The target is a bacterial YcfA family protein.

Target sequence: MSQADKLLAKILSGTSDKNIAFEQLCQLLIKLGFDERIRGSHHIYTKDGIEEILNLQPKQGKAKAYQVKQVREVILKYELGEQDESAL

Starting nanobody, numbered sequentially along the chain: QGQLVESGGGLVQPGGSLRLSCADAGDNLGWGATAWYRQAPGKERELVANIGIIRSINWADFVKGRFTISRDNAKSTLYLQMNSLKPEDTAMYYCARRATLDSSIAYWGQGTRVTVSA

All structures and effects here are computed predictions about the binding interface, not measurements.

The first variant, R55G/S103T, is predicted to be harmful compared with the starting design, which remains the parent. In the binder's CDR2 loop, R55 forms a salt bridge with target E79 and a backbone hydrogen bond to target E82, while S103 in CDR3 only grazes the target. The variant has no reliable bound structure, but removing a positive charge from this acidic patch is a plausible cause.

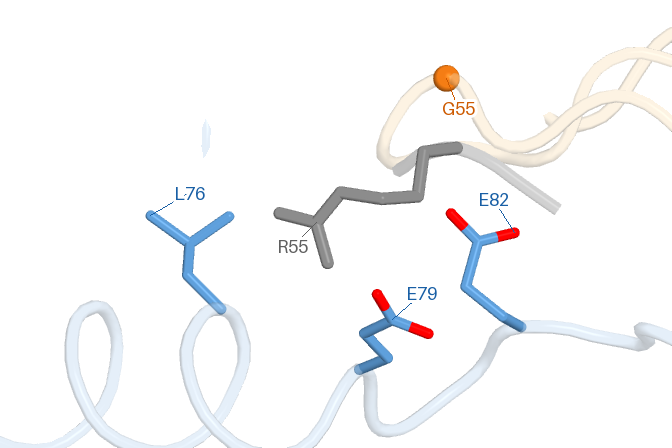
R55G near target L76, E79 and E82, with the old side chain in gray, the new one in orange and target residues in blue. Throughout, dashed lines are the polar contacts of just the one model drawn; the text follows the consensus of the predictions, so the two can differ.

R55G/L101F is predicted to be harmless, with no net gain, so the parent stays. G55 gives up the salt bridge to target E79. In CDR3, L101 rests against target A4 and D5, and the larger phenylalanine also reaches target L8, L28, K31 and L32. An aromatic ring suits this leucine-rich surface, and its extra packing may offset the missing arginine.

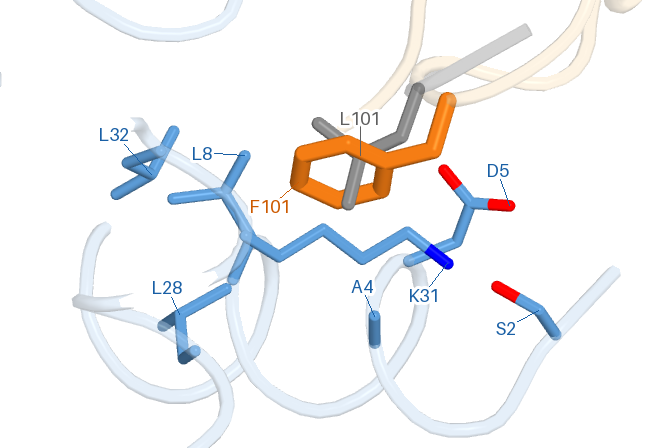
L101F among target A4, D5, L8, L28, K31 and L32.

The pair R55G/R98K is predicted to be very harmful. In the parent, R98 of CDR3 lies against target L88 and forms a salt bridge with target E85. Lysine keeps the charge but has a shorter reach and fewer ways to hydrogen-bond. The variant cannot be placed on the target with confidence, and the cost of R98K cannot be separated from that of R55G.

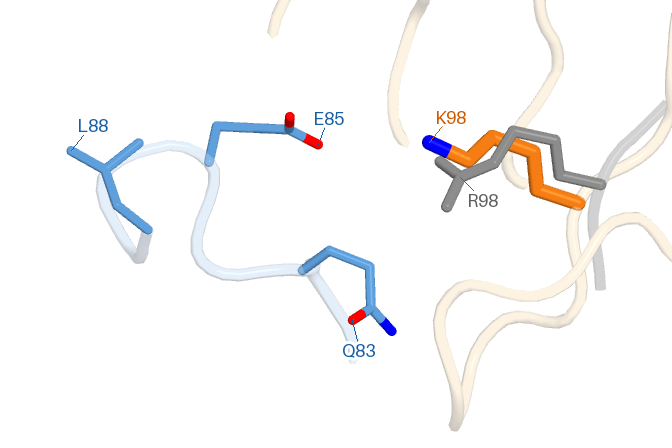
R98K beside target Q83, E85 and L88.

On its own, R55I is predicted to be strongly harmful. A branched hydrocarbon replaces the arginine that pairs with target E79, and no dependable complex emerges. Hydrophobic bulk appears to be a poor substitute for charge here.

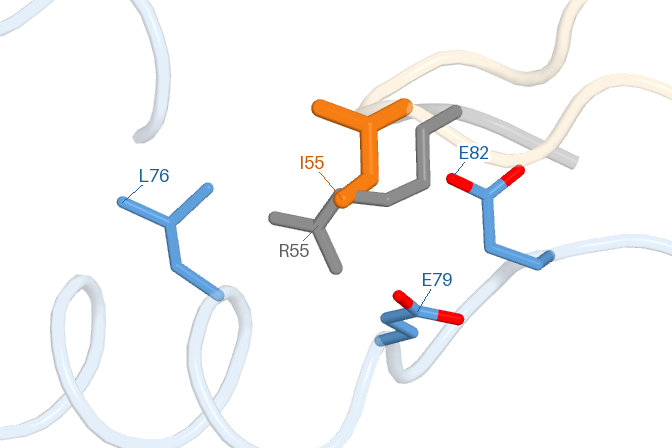
R55I near target L76, E79 and E82.

N50R/T100S is also predicted to be very harmful. In the parent, N50 of CDR2 lightly touches target E85 and L88, and T100 of CDR3 makes backbone hydrogen bonds to target D5 and Q83. Serine could keep those bonds in principle, and arginine might seem a match for E85. With the variant's binding geometry uncertain, the contacts do not explain the loss.

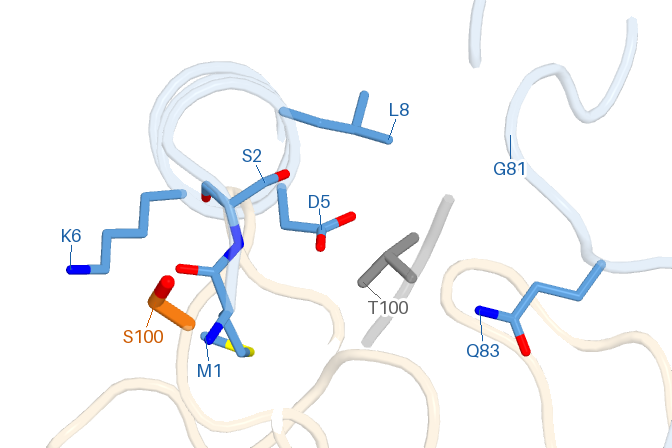
T100S, with the variant laid onto the parent's pose, near target D5, L8, G81 and Q83.

N58G/L101F is predicted to be helpful and becomes the parent. Binder position 58, in CDR2, only brushes target E85 before and after. F101 keeps leucine's contacts with target A4 and D5 and extends to L28, K31 and L32. Nearby, binder T100 gains a hydrogen bond to target D5. The ring's broader packing against the target's helices is the likelier source of the gain, though neither mutation is tested alone.

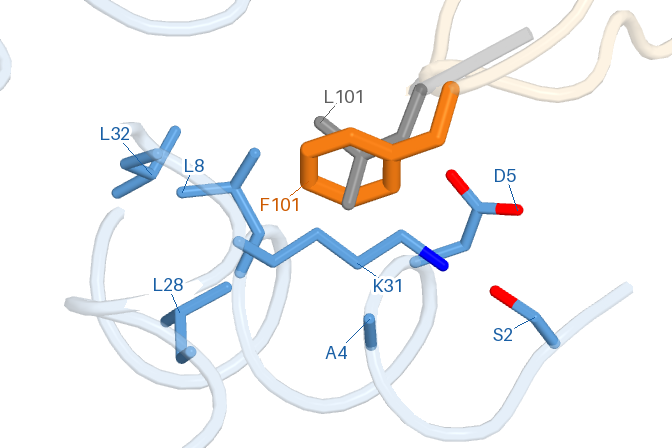
L101F with target A4, D5, L28, K31 and L32 around it.

Made on this new parent, I53P is predicted to be helpful and is carried forward. This CDR2 position sits against target L8, G81 and E82 with either side chain, but proline has no backbone NH, and the hydrogen bond to E82 disappears. Other contacts shift too: binder I54 gains target I75, binder R97 forms a salt bridge with target D5, and binder W31 leaves target L76. Proline may hold the loop in a shape that is worth more than the lost bond.

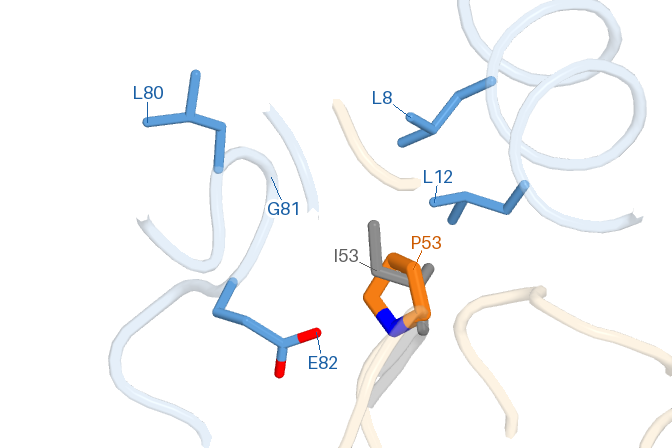
I53P beside target L8, L12, G81 and E82.

Next door, I54R is predicted to be severely harmful. The parent's I54 nestles against L12, I75 and L76 on the target's helices and also touches target E79 and E82. The arginine variant has no trustworthy bound arrangement. Despite the nearby glutamates, this spot seems to need a hydrophobic side chain, since burying a charge among leucines and isoleucines is costly.

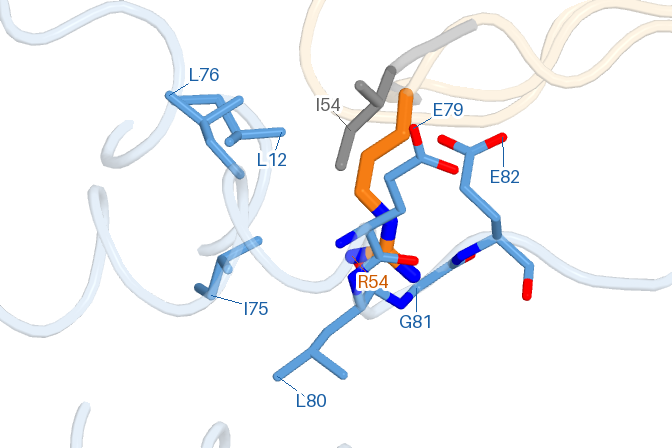
I54R, with the variant laid onto the parent's pose, among target L12, I75, L76, E79 and E82.

The single mutation N50E is predicted to be very harmful. Binder N50 rests against target E85, whereas the glutamate only skims target Q83. The salt bridge between binder R97 and target D5 also goes. A likely explanation is repulsion between the new negative charge and the target's acidic tail, which includes E82, D84 and E85.

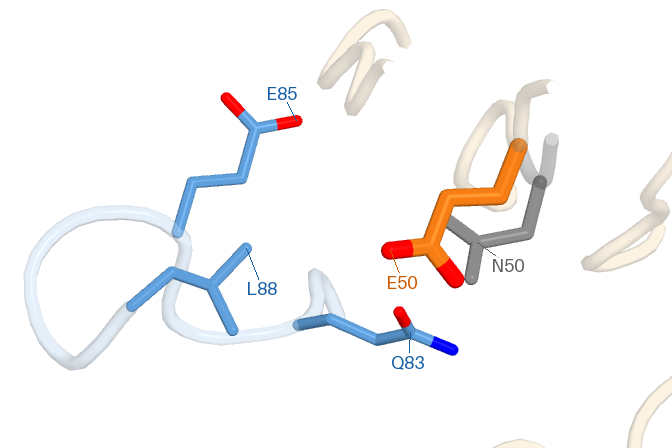
N50E near target Q83, E85 and L88.

Together, N50R/F101G are predicted to be highly harmful. Glycine removes the whole ring that covers target A4, D5, L28, K31 and L32, and the variant finds no convincing placement. That lost packing could be enough to explain the result. Still, every variant with a longer, charged residue at binder position 50 fares badly, whichever the sign, so space there may be limited.

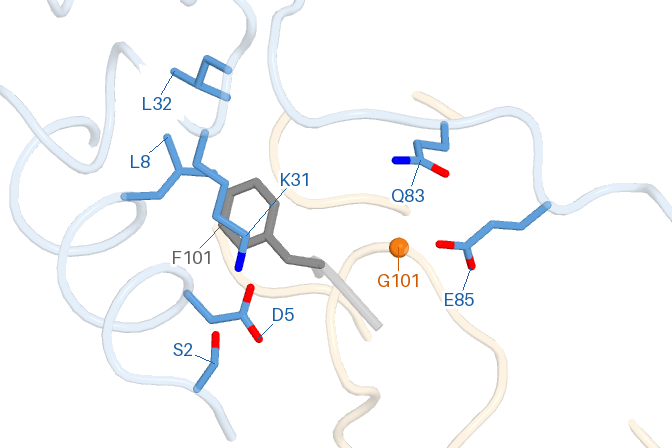
F101G near target D5, L8, K31 and L32.

Tested alone, R55G is predicted to be harmful. The binder loses its salt bridge from this position to target E79 and the backbone hydrogen bond to target E82, and its R97 parts from target D5. New hydrogen bonds from binder S56 and R98 apparently do not make up the difference. This supports the idea that phenylalanine masks a real cost in R55G/L101F.

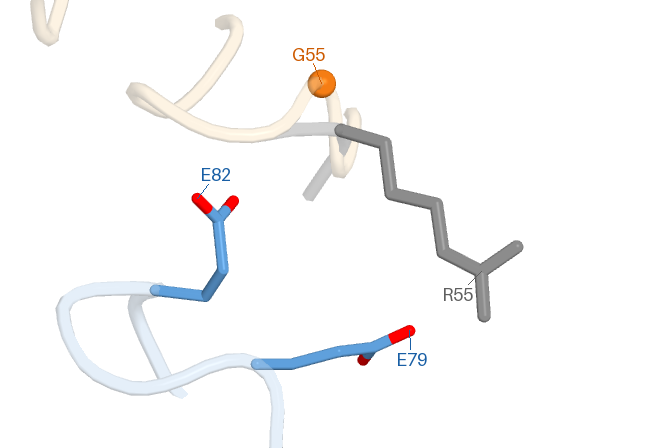
R55G beside target E79 and E82.

In CDR3, R97S/F101L is predicted to be very harmful. The parent's R97 touches target M1 and pairs with target D5, while its F101 reaches target L28, K31 and L32, which leucine misses in the starting design. The variant's bound structure is too uncertain to read, so the lost charge, the smaller hydrophobic side chain or both could be responsible.

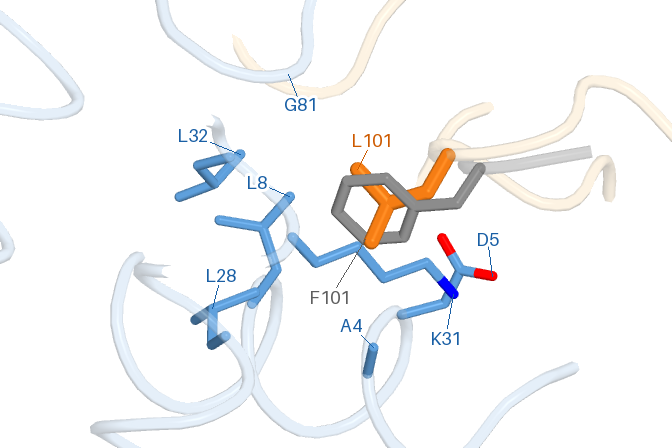
F101L among target A4, D5, L28, K31 and L32.

G32Y/S56R is predicted to be helpful and takes over as the parent. In CDR1, G32 has no consistent contact, but tyrosine lies across target M1, D5, K6 and A9. In CDR2, R56 keeps serine's packing and backbone hydrogen bond with target E82 and adds a salt bridge to target E79. Covering unused helix surface and adding a complementary charge could each contribute. The salt bridge from binder R97 to target D5 is lost, so it appears dispensable in this design.

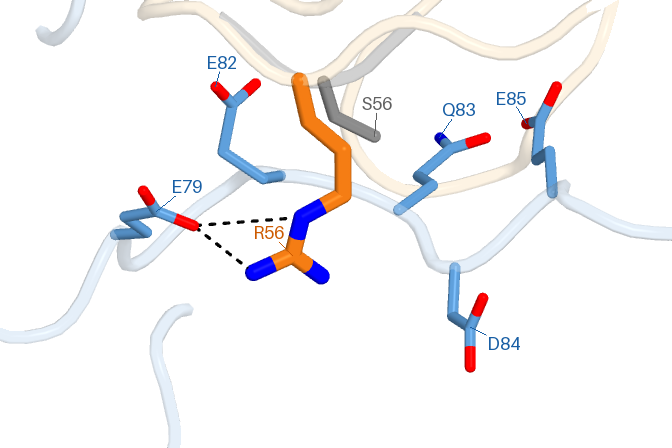
S56R near target E79, E82, Q83 and D84.

S103T is predicted to be harmless, leaving things about level, and is not kept. The parent's S103 hydrogen-bonds to target Q83, while threonine makes no lasting contact. That bond seems to contribute little.

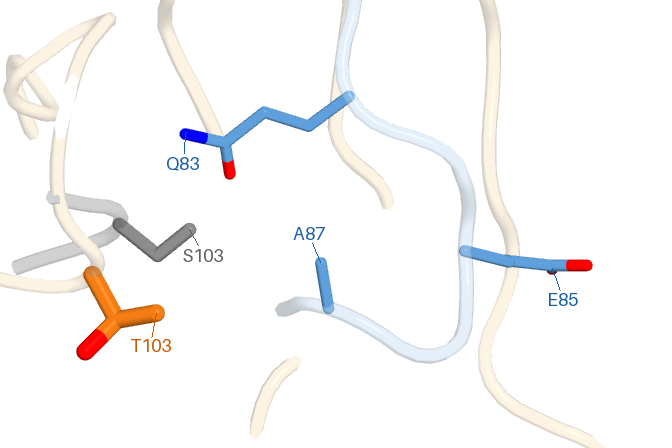
S103T near target Q83, E85 and A87.

R55K is likewise predicted to be harmless, and the parent retains its arginine. Lysine reproduces the packing and salt bridge with target E79 and the backbone hydrogen bond to target E82. Set beside the glycine and isoleucine variants, this suggests that binder position 55 needs a long, positive side chain and that either one will do.

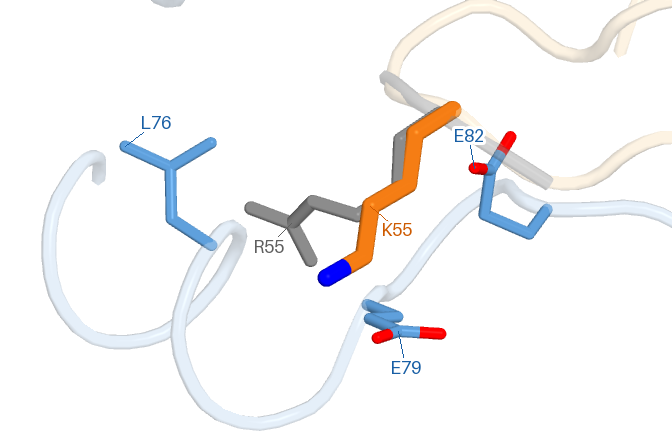
R55K beside target L76, E79 and E82.

In CDR1, W31I is predicted to be strongly harmful. Isoleucine touches the same target residues as tryptophan, A9, L12 and S13, so its partners alone do not explain the drop. Around it, binder Y32 loses target D5 and K6, and binder P53 shifts from target L8 to L12. The broad tryptophan ring may cover the helix more fully and help position its neighbors.

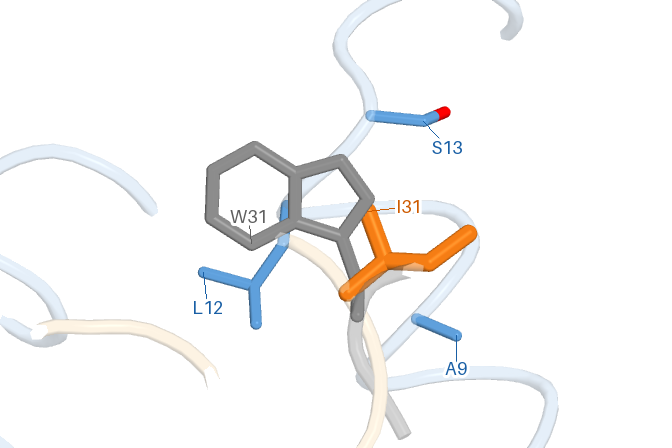
W31I against target A9, L12 and S13.

G30A/F101N is predicted to be harmful. Binder position 30, in CDR1, just grazes target A9 either way. N101 gives up the ring's packing and makes only glancing contact with target K31, G81 and Q83. A small polar amide is a poor match for target L28 and L32, which makes F101N the more likely cause.

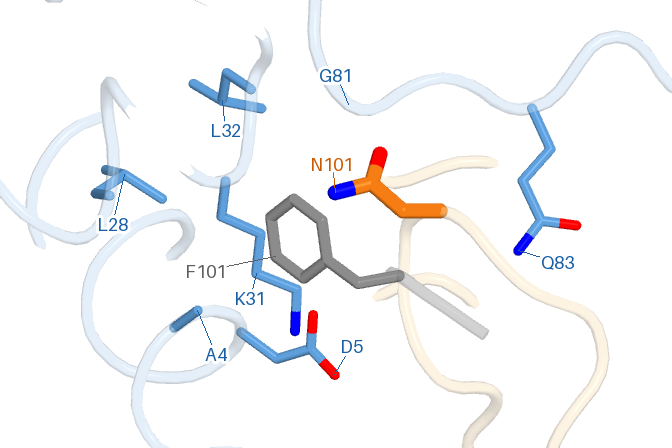
F101N near target L28, K31, L32, G81 and Q83.

The combination W31L/R56K is predicted to be very harmful. L31 still meets target A9, L12 and S13, but binder Y32 loses target K6 and binder P53 loses target L8 and G81. K56 moves its salt bridge from target E79 to D84, and binder D102 ends up close to the like charge of target D5. The resemblance to W31I points toward the missing tryptophan, although the lysine may share the blame.

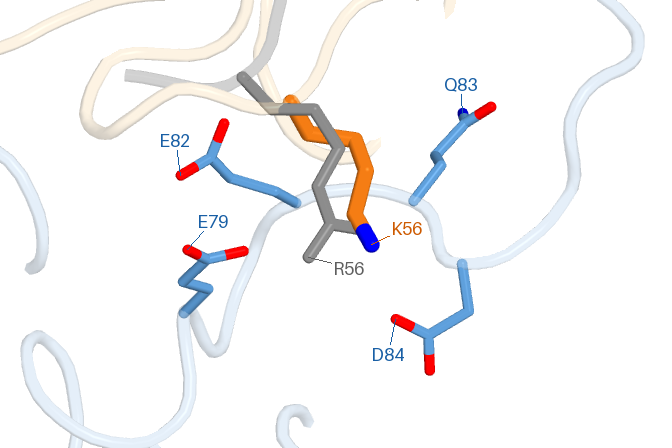
R56K near target E79, E82, Q83 and D84.

The best design overall is G32Y/I53P/S56R/N58G/L101F. It is predicted to be far better than the start, and its interface is modelled with confidence.

Final sequence: QGQLVESGGGLVQPGGSLRLSCADAGDNLGWYATAWYRQAPGKERELVANIGPIRRIGWADFVKGRFTISRDNAKSTLYLQMNSLKPEDTAMYYCARRATFDSSIAYWGQGTRVTVSA

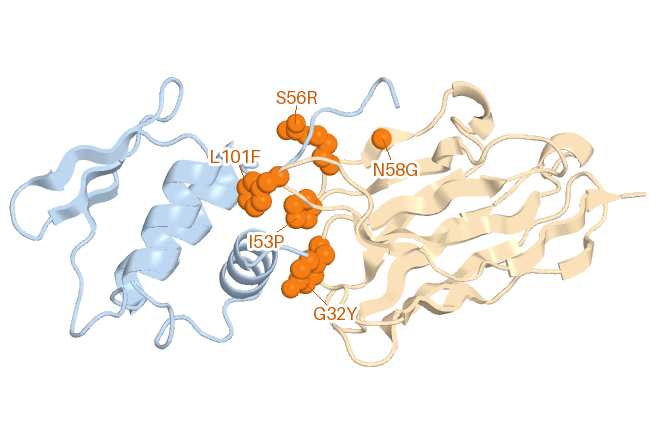
The whole final complex, with the target in pale blue, the binder in pale orange and side chains that differ from the start as orange spheres.

Against this target, the predictions favor a binder that covers the helices with aromatic and hydrophobic side chains. Binder W31 lies on target A9, L12 and S13, binder I54 fits against target L12, I75 and L76, and binder F101 reaches target L28, K31 and L32. Proline is favored over isoleucine at binder position 53. Tyrosine at 32 widens the covered surface, though its benefit is seen only together with R56.

Along the target's acidic tail, the predictions favor positive charge: arginine or lysine at binder position 55 and arginine at 56 facing target E79, and R98 facing target E85. Backbone hydrogen bonds from binder positions 54 to 56 hold target E82, and those from binder T100 hold target D5 and Q83. Binder position 103 accepts serine or threonine. The changes to avoid in the binder are an aliphatic replacement for W31, a small or polar residue at 101, a charge at 54, loss of the charge at 55, and a long, charged side chain at 50.